The target is Cupin type-2 domain-containing protein.

Target sequence: MQPTLVPLKVEKDWGHEIWLANNEEENYCGKILCIEQGHSSSMHFHAEKHETFYILEGELRIEMIDTETTEKSWQHLHEGETFVIERFVPHQLSPAGESPVKFIEISTFHRDEDSFRVWR

Starting nanobody, numbered sequentially along the chain: QVQLAESGGGLVQPGGSLRLSCSASGGFLVIISMGWYRQAPGKQRELVASISMSEGPTTNYADSVKGRFTISRDNVEKRVYLEMNNLKPEDTAVYYCNAEVPGKDYWGQGTQVTVSS

Predicted complex (target, then binder):
Amino acid sequence: MQPTLVPLKVEKDWGHEIWLANNEEENYCGKILCIEQGHSSSMHFHAEKHETFYILEGELRIEMIDTETTEKSWQHLHEGETFVIERFVPHQLSPAGESPVKFIEISTFHRDEDSFRVWR
Amino acid sequence: QVQLAESGGGLVQPGGSLRLSCSASGGFLVIISMGWYRQAPGKQRELVASISMSEGPTTNYADSVKGRFTISRDNVEKRVYLEMNNLKPEDTAVYYCNAEVPGKDYWGQGTQVTVSS
């Protein structure tokens, strides 16, 4: 009989993550992220991980950097919307509205050796 | 875009030590790795050591320097260092700092390291 599993909760300075799955062999990862109002993730990118966000509650602001021009841009996602983050695209996540944002990350396998912060 | 500044080269006796430093500057940069290459007269430029810029950094060393050289980074100062110990005459070369960005490598102007008995 296979036991039910309890997802890993990971506390962050900006809120928390709930890791639903992170399977290296099958190459998939699922997380729920919650970012508190007034906080943001780091500005970071991935070389191998390909990810899609789906907004569960609140609204998400995604700030991105064009690596050729160094110009910033952003997207504003509402509940029920999805957005793909391509590899090598630096992005920083924050609530776009007055409430915390909660969203799903669907991606390939996650490892810290594949997370890069933008220097400067 | 990326500007690399090297320091720390010089003349040293066999068995001696040197510490090379490389700073990176410029706008918002997507640096995957940084490292050191060297080129002796009449030879091709070769990798000496590299370090990934990721959260769980990994390092890579040429076989000829393993155990003698150590690459490290300082994210606060935005520098990469090469500690060179037990230097040998065959380590004599111009050492170049490298930064790997998707689609392009950036290079410093080089710093001379001379190991002479």

All structures and binding outcomes described here are computed predictions, not measurements.

Basically, I32→Y pushes predicted binding sharply downward. In the starting binder, I32 of CDR1 rests against the target's F88 and F116, whereas the tyrosine variant cannot be placed reliably on the target. A compact aliphatic side chain may fit against these rings better than a bulky phenol. The starting design remains the baseline.

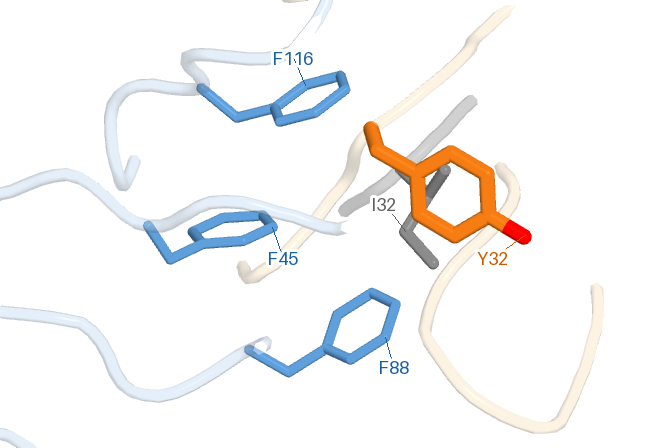
I32→Y beside target F45, F88 and F116, with the old side chain in gray, the new one in orange and target residues in blue. Throughout, dashed lines are the polar contacts of just the one model drawn; only those that persist from model to model count as bonds in the text.

The I32→P/S54→F/G56→L form of the binder is predicted to grip the target far less tightly. In the baseline's CDR2, S54 lies against target E113 and F116 and hydrogen-bonds to the E113 backbone, while G56 only grazes target D112 and E113. The variant has no dependable binding geometry. Losing the isoleucine, losing the serine hydroxyl and crowding CDR2 could each contribute.

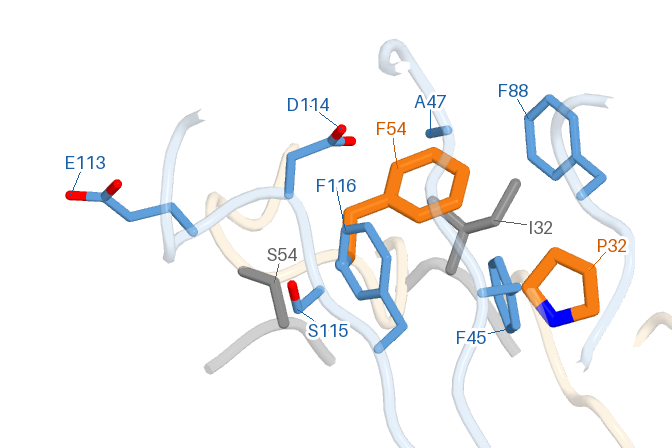
S54→F and I32→P near target F45, F88, E113 and F116.

The modelled interaction made by the I32→F variant loses a great deal of strength against the baseline. The isoleucine's contacts with target F88 and F116 give way to an uncertain placement of the whole binder. Phenylalanine lacks tyrosine's hydroxyl yet also fares badly, which suggests that the trouble is the ring's size or shape.

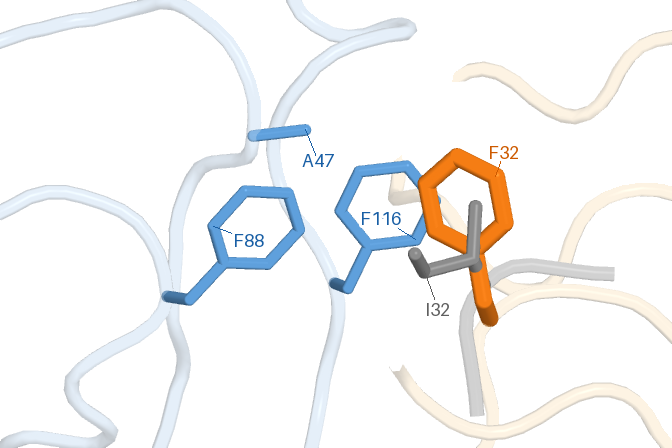
I32→F with target A47, F88 and F116.

P102→K, applied to this binder, yields a tighter predicted binder of the target. This CDR3 position touches target F88 both before and after, so the contacts do not explain the gain. Lysine may relax the loop while its methylene groups still cover the ring. P102→K is carried forward in the new baseline.

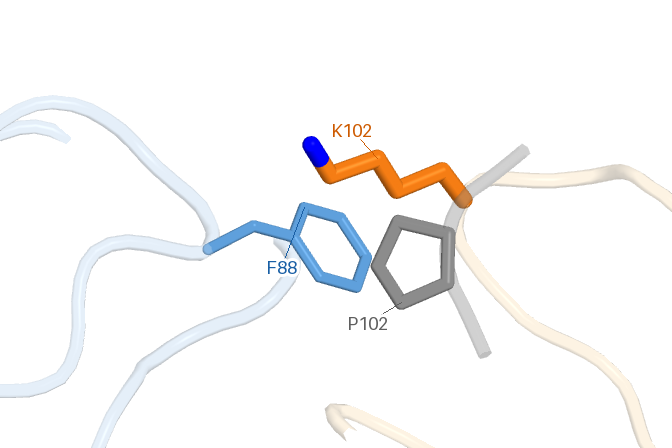
P102→K next to target F88.

S54→H pushes computed binding downward. The binder's serine sits against target E113 and F116; histidine keeps E113 but trades F116 for S115. Next door, binder E55 loses its backbone hydrogen bond to target S115. The larger ring seems to nudge CDR2 out of alignment with this target loop, and the baseline keeps its serine.

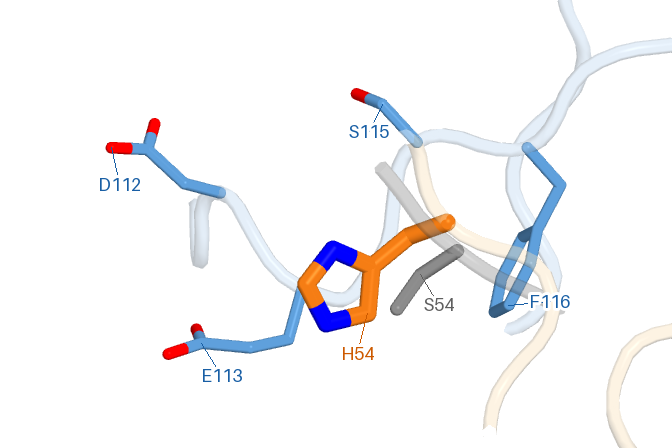
S54→H among target D112, E113, S115 and F116.

The L29→P form of the binder is expected to grip the target less tightly. L29, in CDR1, both leans on target W119 and makes a main-chain hydrogen bond with it. Proline holds no lasting contact, and binder A24 and F28 come away from target W119 and T67, respectively. Proline has no amide hydrogen and restricts the backbone, either of which could upset this pairing.

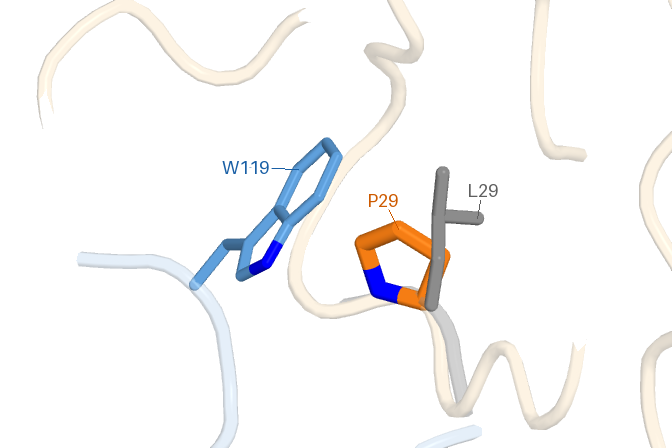
L29→P beside target W119.

The predicted interaction made by the G27→W/M53→L/K102→L variant loses strength against the baseline. In CDR1, G27 skims target T70, W119 and R120, and the much larger tryptophan only brushes T70. The leucines at binder positions 53 and 102 retain the contacts with target W119 and F88, respectively. Binder E55 and G56 gain backbone hydrogen bonds to target D112, while binder V30 leaves target P90. The new bonds evidently do not offset the costs, which cannot be assigned to any single mutation.

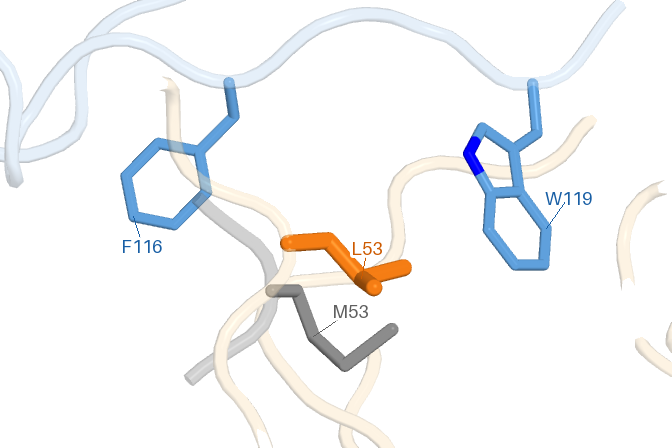
M53→L with target F116 and W119.

S54→M, applied to the baseline, yields a much looser binder in the prediction. Serine fits closely against target E113 and F116, but with methionine no trustworthy complex emerges. Even a flexible side chain appears to be too long for this part of CDR2, and it cannot supply the serine's hydroxyl.

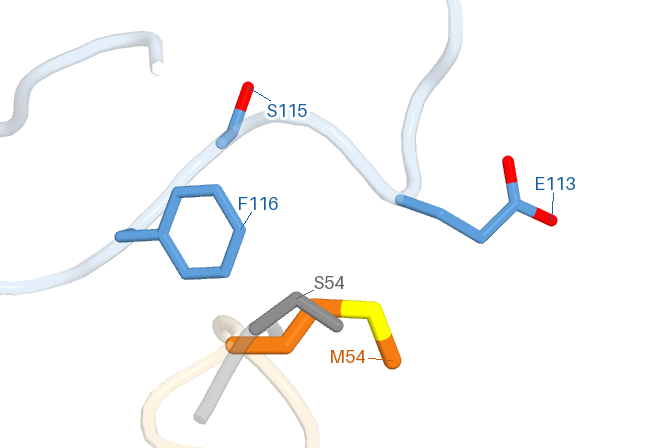
S54→M near target E113, S115 and F116.

Basically, M53→Y pushes modelled binding downward. The CDR2 methionine presses against target W119, whereas tyrosine makes only glancing contact with target S115, F116 and W119. Binder A24 and L29 also lose their packing against W119, and binder F28 leaves target T67. New hydrogen bonds from binder E55 and K78 to the backbone of target D112 and R120, respectively, do not make up for this. A pliable methionine probably moulds to the tryptophan better than a rigid ring does.

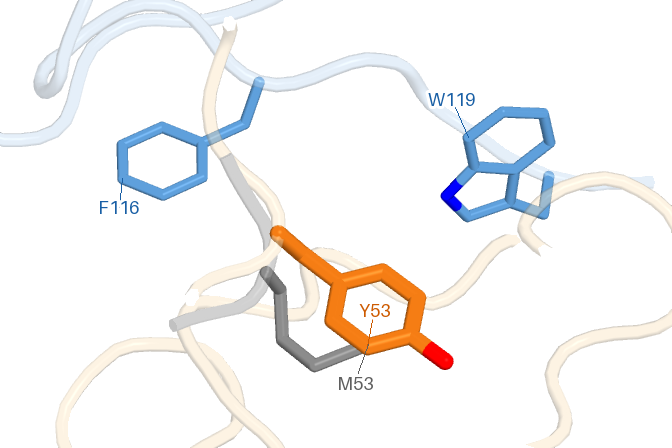
M53→Y beside target F116 and W119.

The S54→L form of the binder is predicted to hold the target far less tightly. Where serine meets target E113 and F116, the leucine variant gives no reliable arrangement to inspect. Together with histidine and methionine, it points to a space suited to a small residue.

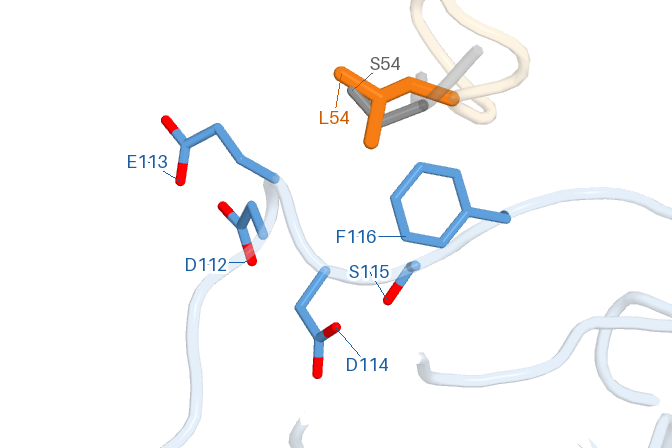
S54→L alongside the target loop from D112 to F116.

The computed interaction made by the I32→R variant loses strength against the baseline. Here the binder's isoleucine touches target F45, F88 and F116. Arginine keeps F116, reaches target A47 and forms a salt bridge with target E48, but gives up F45 and F88, and binder F28 loses target T67. The charge pair may explain why the drop is smaller than with aromatic replacements, though it does not seem to repay the lost hydrophobic contact.

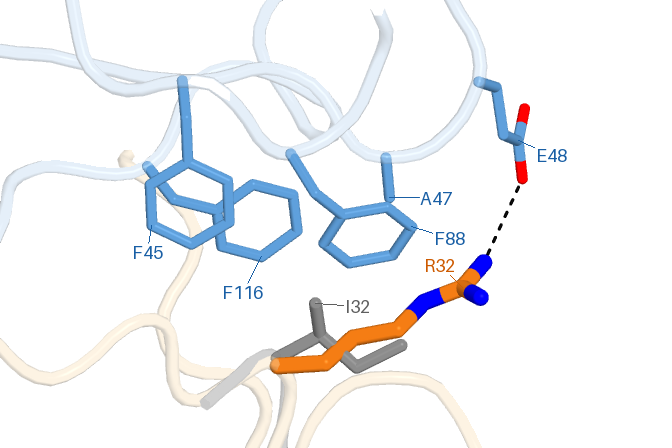
I32→R with target F45, A47, E48, F88 and F116.

F28→E/V30→F/I32→D, applied to this binder's CDR1, yields a looser predicted binder. F28 lies across target I65, T67, T70, V118 and R120, while glutamate instead forms salt bridges with target K72 and R120. At binder position 30, phenylalanine keeps target F45 and P90, drops F88 and adds I65, T67 and V118. Binder D32 retains only target F116. Binder I31 and E55 also gain contacts with target W119 and D112, respectively. Reduced hydrophobic cover from positions 28 and 32 plausibly outweighs these additions, and the set is not kept.

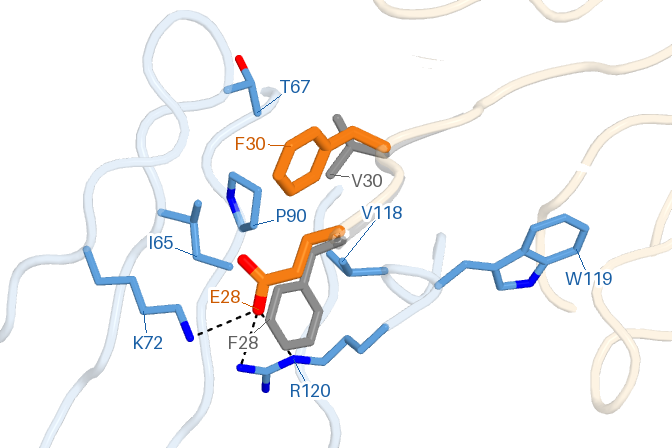
F28→E and V30→F, with the old binder laid onto the new pose, near target I65, T67, K72, P90, V118 and R120.

On its own, I32→D pushes predicted binding steeply downward. The isoleucine's contacts with target F45, F88 and F116 are replaced by no credible bound position. A short carboxylate is probably costly to strip of water among aromatic rings. Since the preceding variant contains the same aspartate and suffers less, F28→E, V30→F or both appear to cushion it.

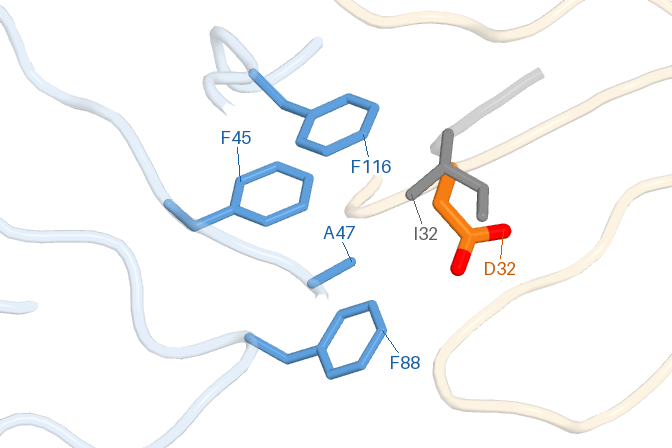
I32→D among target F45, A47, F88 and F116.

The L29→F form of the binder grips the target less tightly in the model. Leucine's packing and backbone hydrogen bond with target W119 are reduced to faint contacts with target V118 and W119, and binder F28 loses target T67. Unlike proline, phenylalanine has a normal backbone amide, so side-chain shape likely also matters for bringing the main chains together.

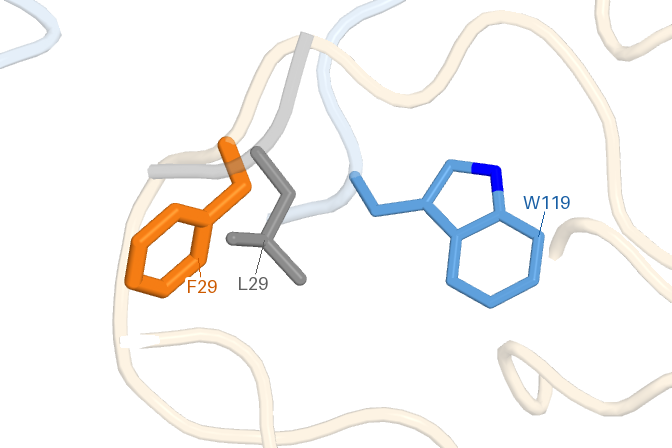
L29→F next to target W119.

The predicted interaction made by the G56→V variant gains strength over the baseline. Glycine at this CDR2 position has no persistent contact, while valine settles against target D112 and E113. It may cover the nonpolar parts of these acidic residues, steady the binder's loop, or both. The gain comes even though binder F28 loses target T67, so that contact looks dispensable. G56→V joins P102→K in the baseline.

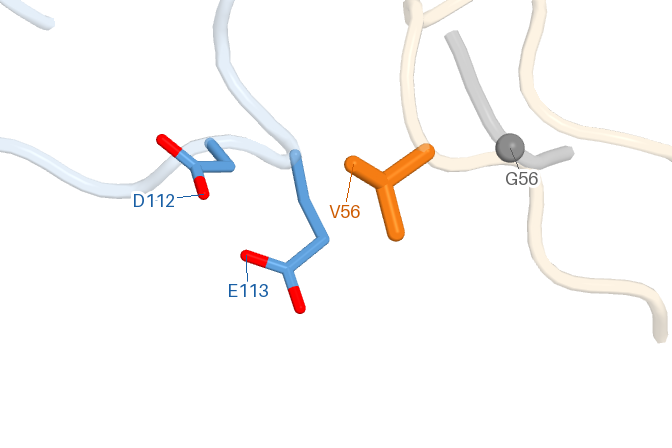
G56→V beside target D112 and E113.

V30→F/P57→A/E100→K, applied to this binder, yields a tighter binder by prediction. V30 touches target F45 and P90, and phenylalanine extends that to I65, T67 and V118. Binder F28 shifts from target T70 to K72, and binder E55 gains target D112. Positions 57 in CDR2 and 100 in CDR3 have no sustained contact before or after. Fuller coverage of a largely hydrophobic patch is the most visible explanation, but V30→F is not tested alone, and loop flexibility or charge could contribute. All three mutations enter the baseline.

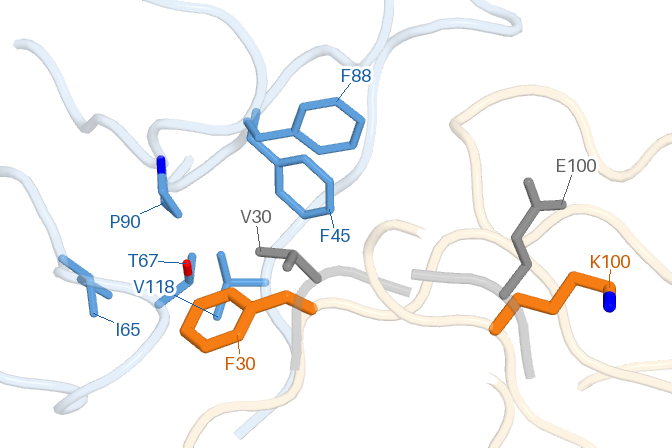
V30→F and E100→K, shown with target F45, I65, T67, F88, P90 and V118.

Basically, L29→Y/I32→F/S52→N pushes computed binding far downward. Binder Y29 keeps the backbone hydrogen bond to target W119 but loses leucine's packing, and binder A24 and M34 also part from that tryptophan. Binder F32 adds target F45 to F88 and F116. In CDR2, position 52 stays at the fringe of the interface, and E55 loses target D112. The result agrees with the earlier aromatic replacements at 29 and 32, and may reflect a loosened fit around W119, though the individual effects cannot be separated.

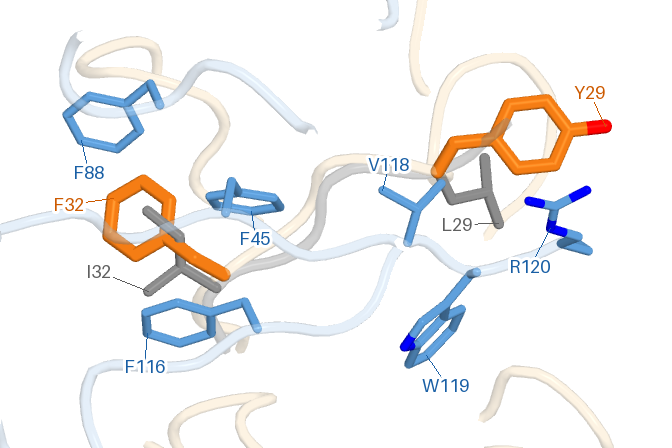
I32→F and L29→Y with target F45, F88, F116 and W119.

The best design overall carries V30→F/G56→V/P57→A/E100→K/P102→K. It is predicted to bind far better than the starting nanobody, and its interface is modelled with confidence.

Final sequence: QVQLAESGGGLVQPGGSLRLSCSASGGFLFIISMGWYRQAPGKQRELVASISMSEVATTNYADSVKGRFTISRDNVEKRVYLEMNNLKPEDTAVYYCNAKVKGKDYWGQGTQVTVSS

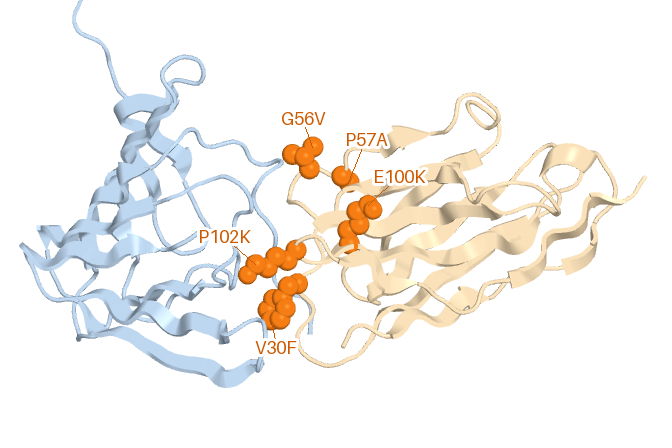
The whole final complex, with the target in pale blue, the binder in pale orange and the side chains that differ from the start as orange spheres.

The predictions favor a binder that wraps closely around target W119. In the final design, L29, I31 and M34 of CDR1, M53 of CDR2 and framework residues A24, N75 and K78 all touch it. Leucine is preferred at 29, where it combines packing with a backbone hydrogen bond, and flexible methionine is preferred to tyrosine at 53.

The target's hydrophobic surfaces call for side chains matched in size. Phenylalanines at binder positions 28 and 30 together cover target F45, I65, P90 and V118, while the more compact I32 suits target F88 and F116. At binder position 102, also against F88, lysine does better than proline.

Along the target loop from D112 to R117, the predictions favor a small serine at binder position 54, able to hydrogen-bond to the E113 backbone, and valine over glycine at 56. Between them, binder E55 pairs with the backbone of target S115 and forms a salt bridge with R117, although no variant tests its contribution.

The changes to avoid, by these predictions, are aromatic or charged residues at binder position 32, bulky ones at 54, proline or an aromatic ring at 29, and tyrosine at 53. Variants that gain a salt bridge or hydrogen bond while giving up hydrophobic packing are consistently predicted to bind less well.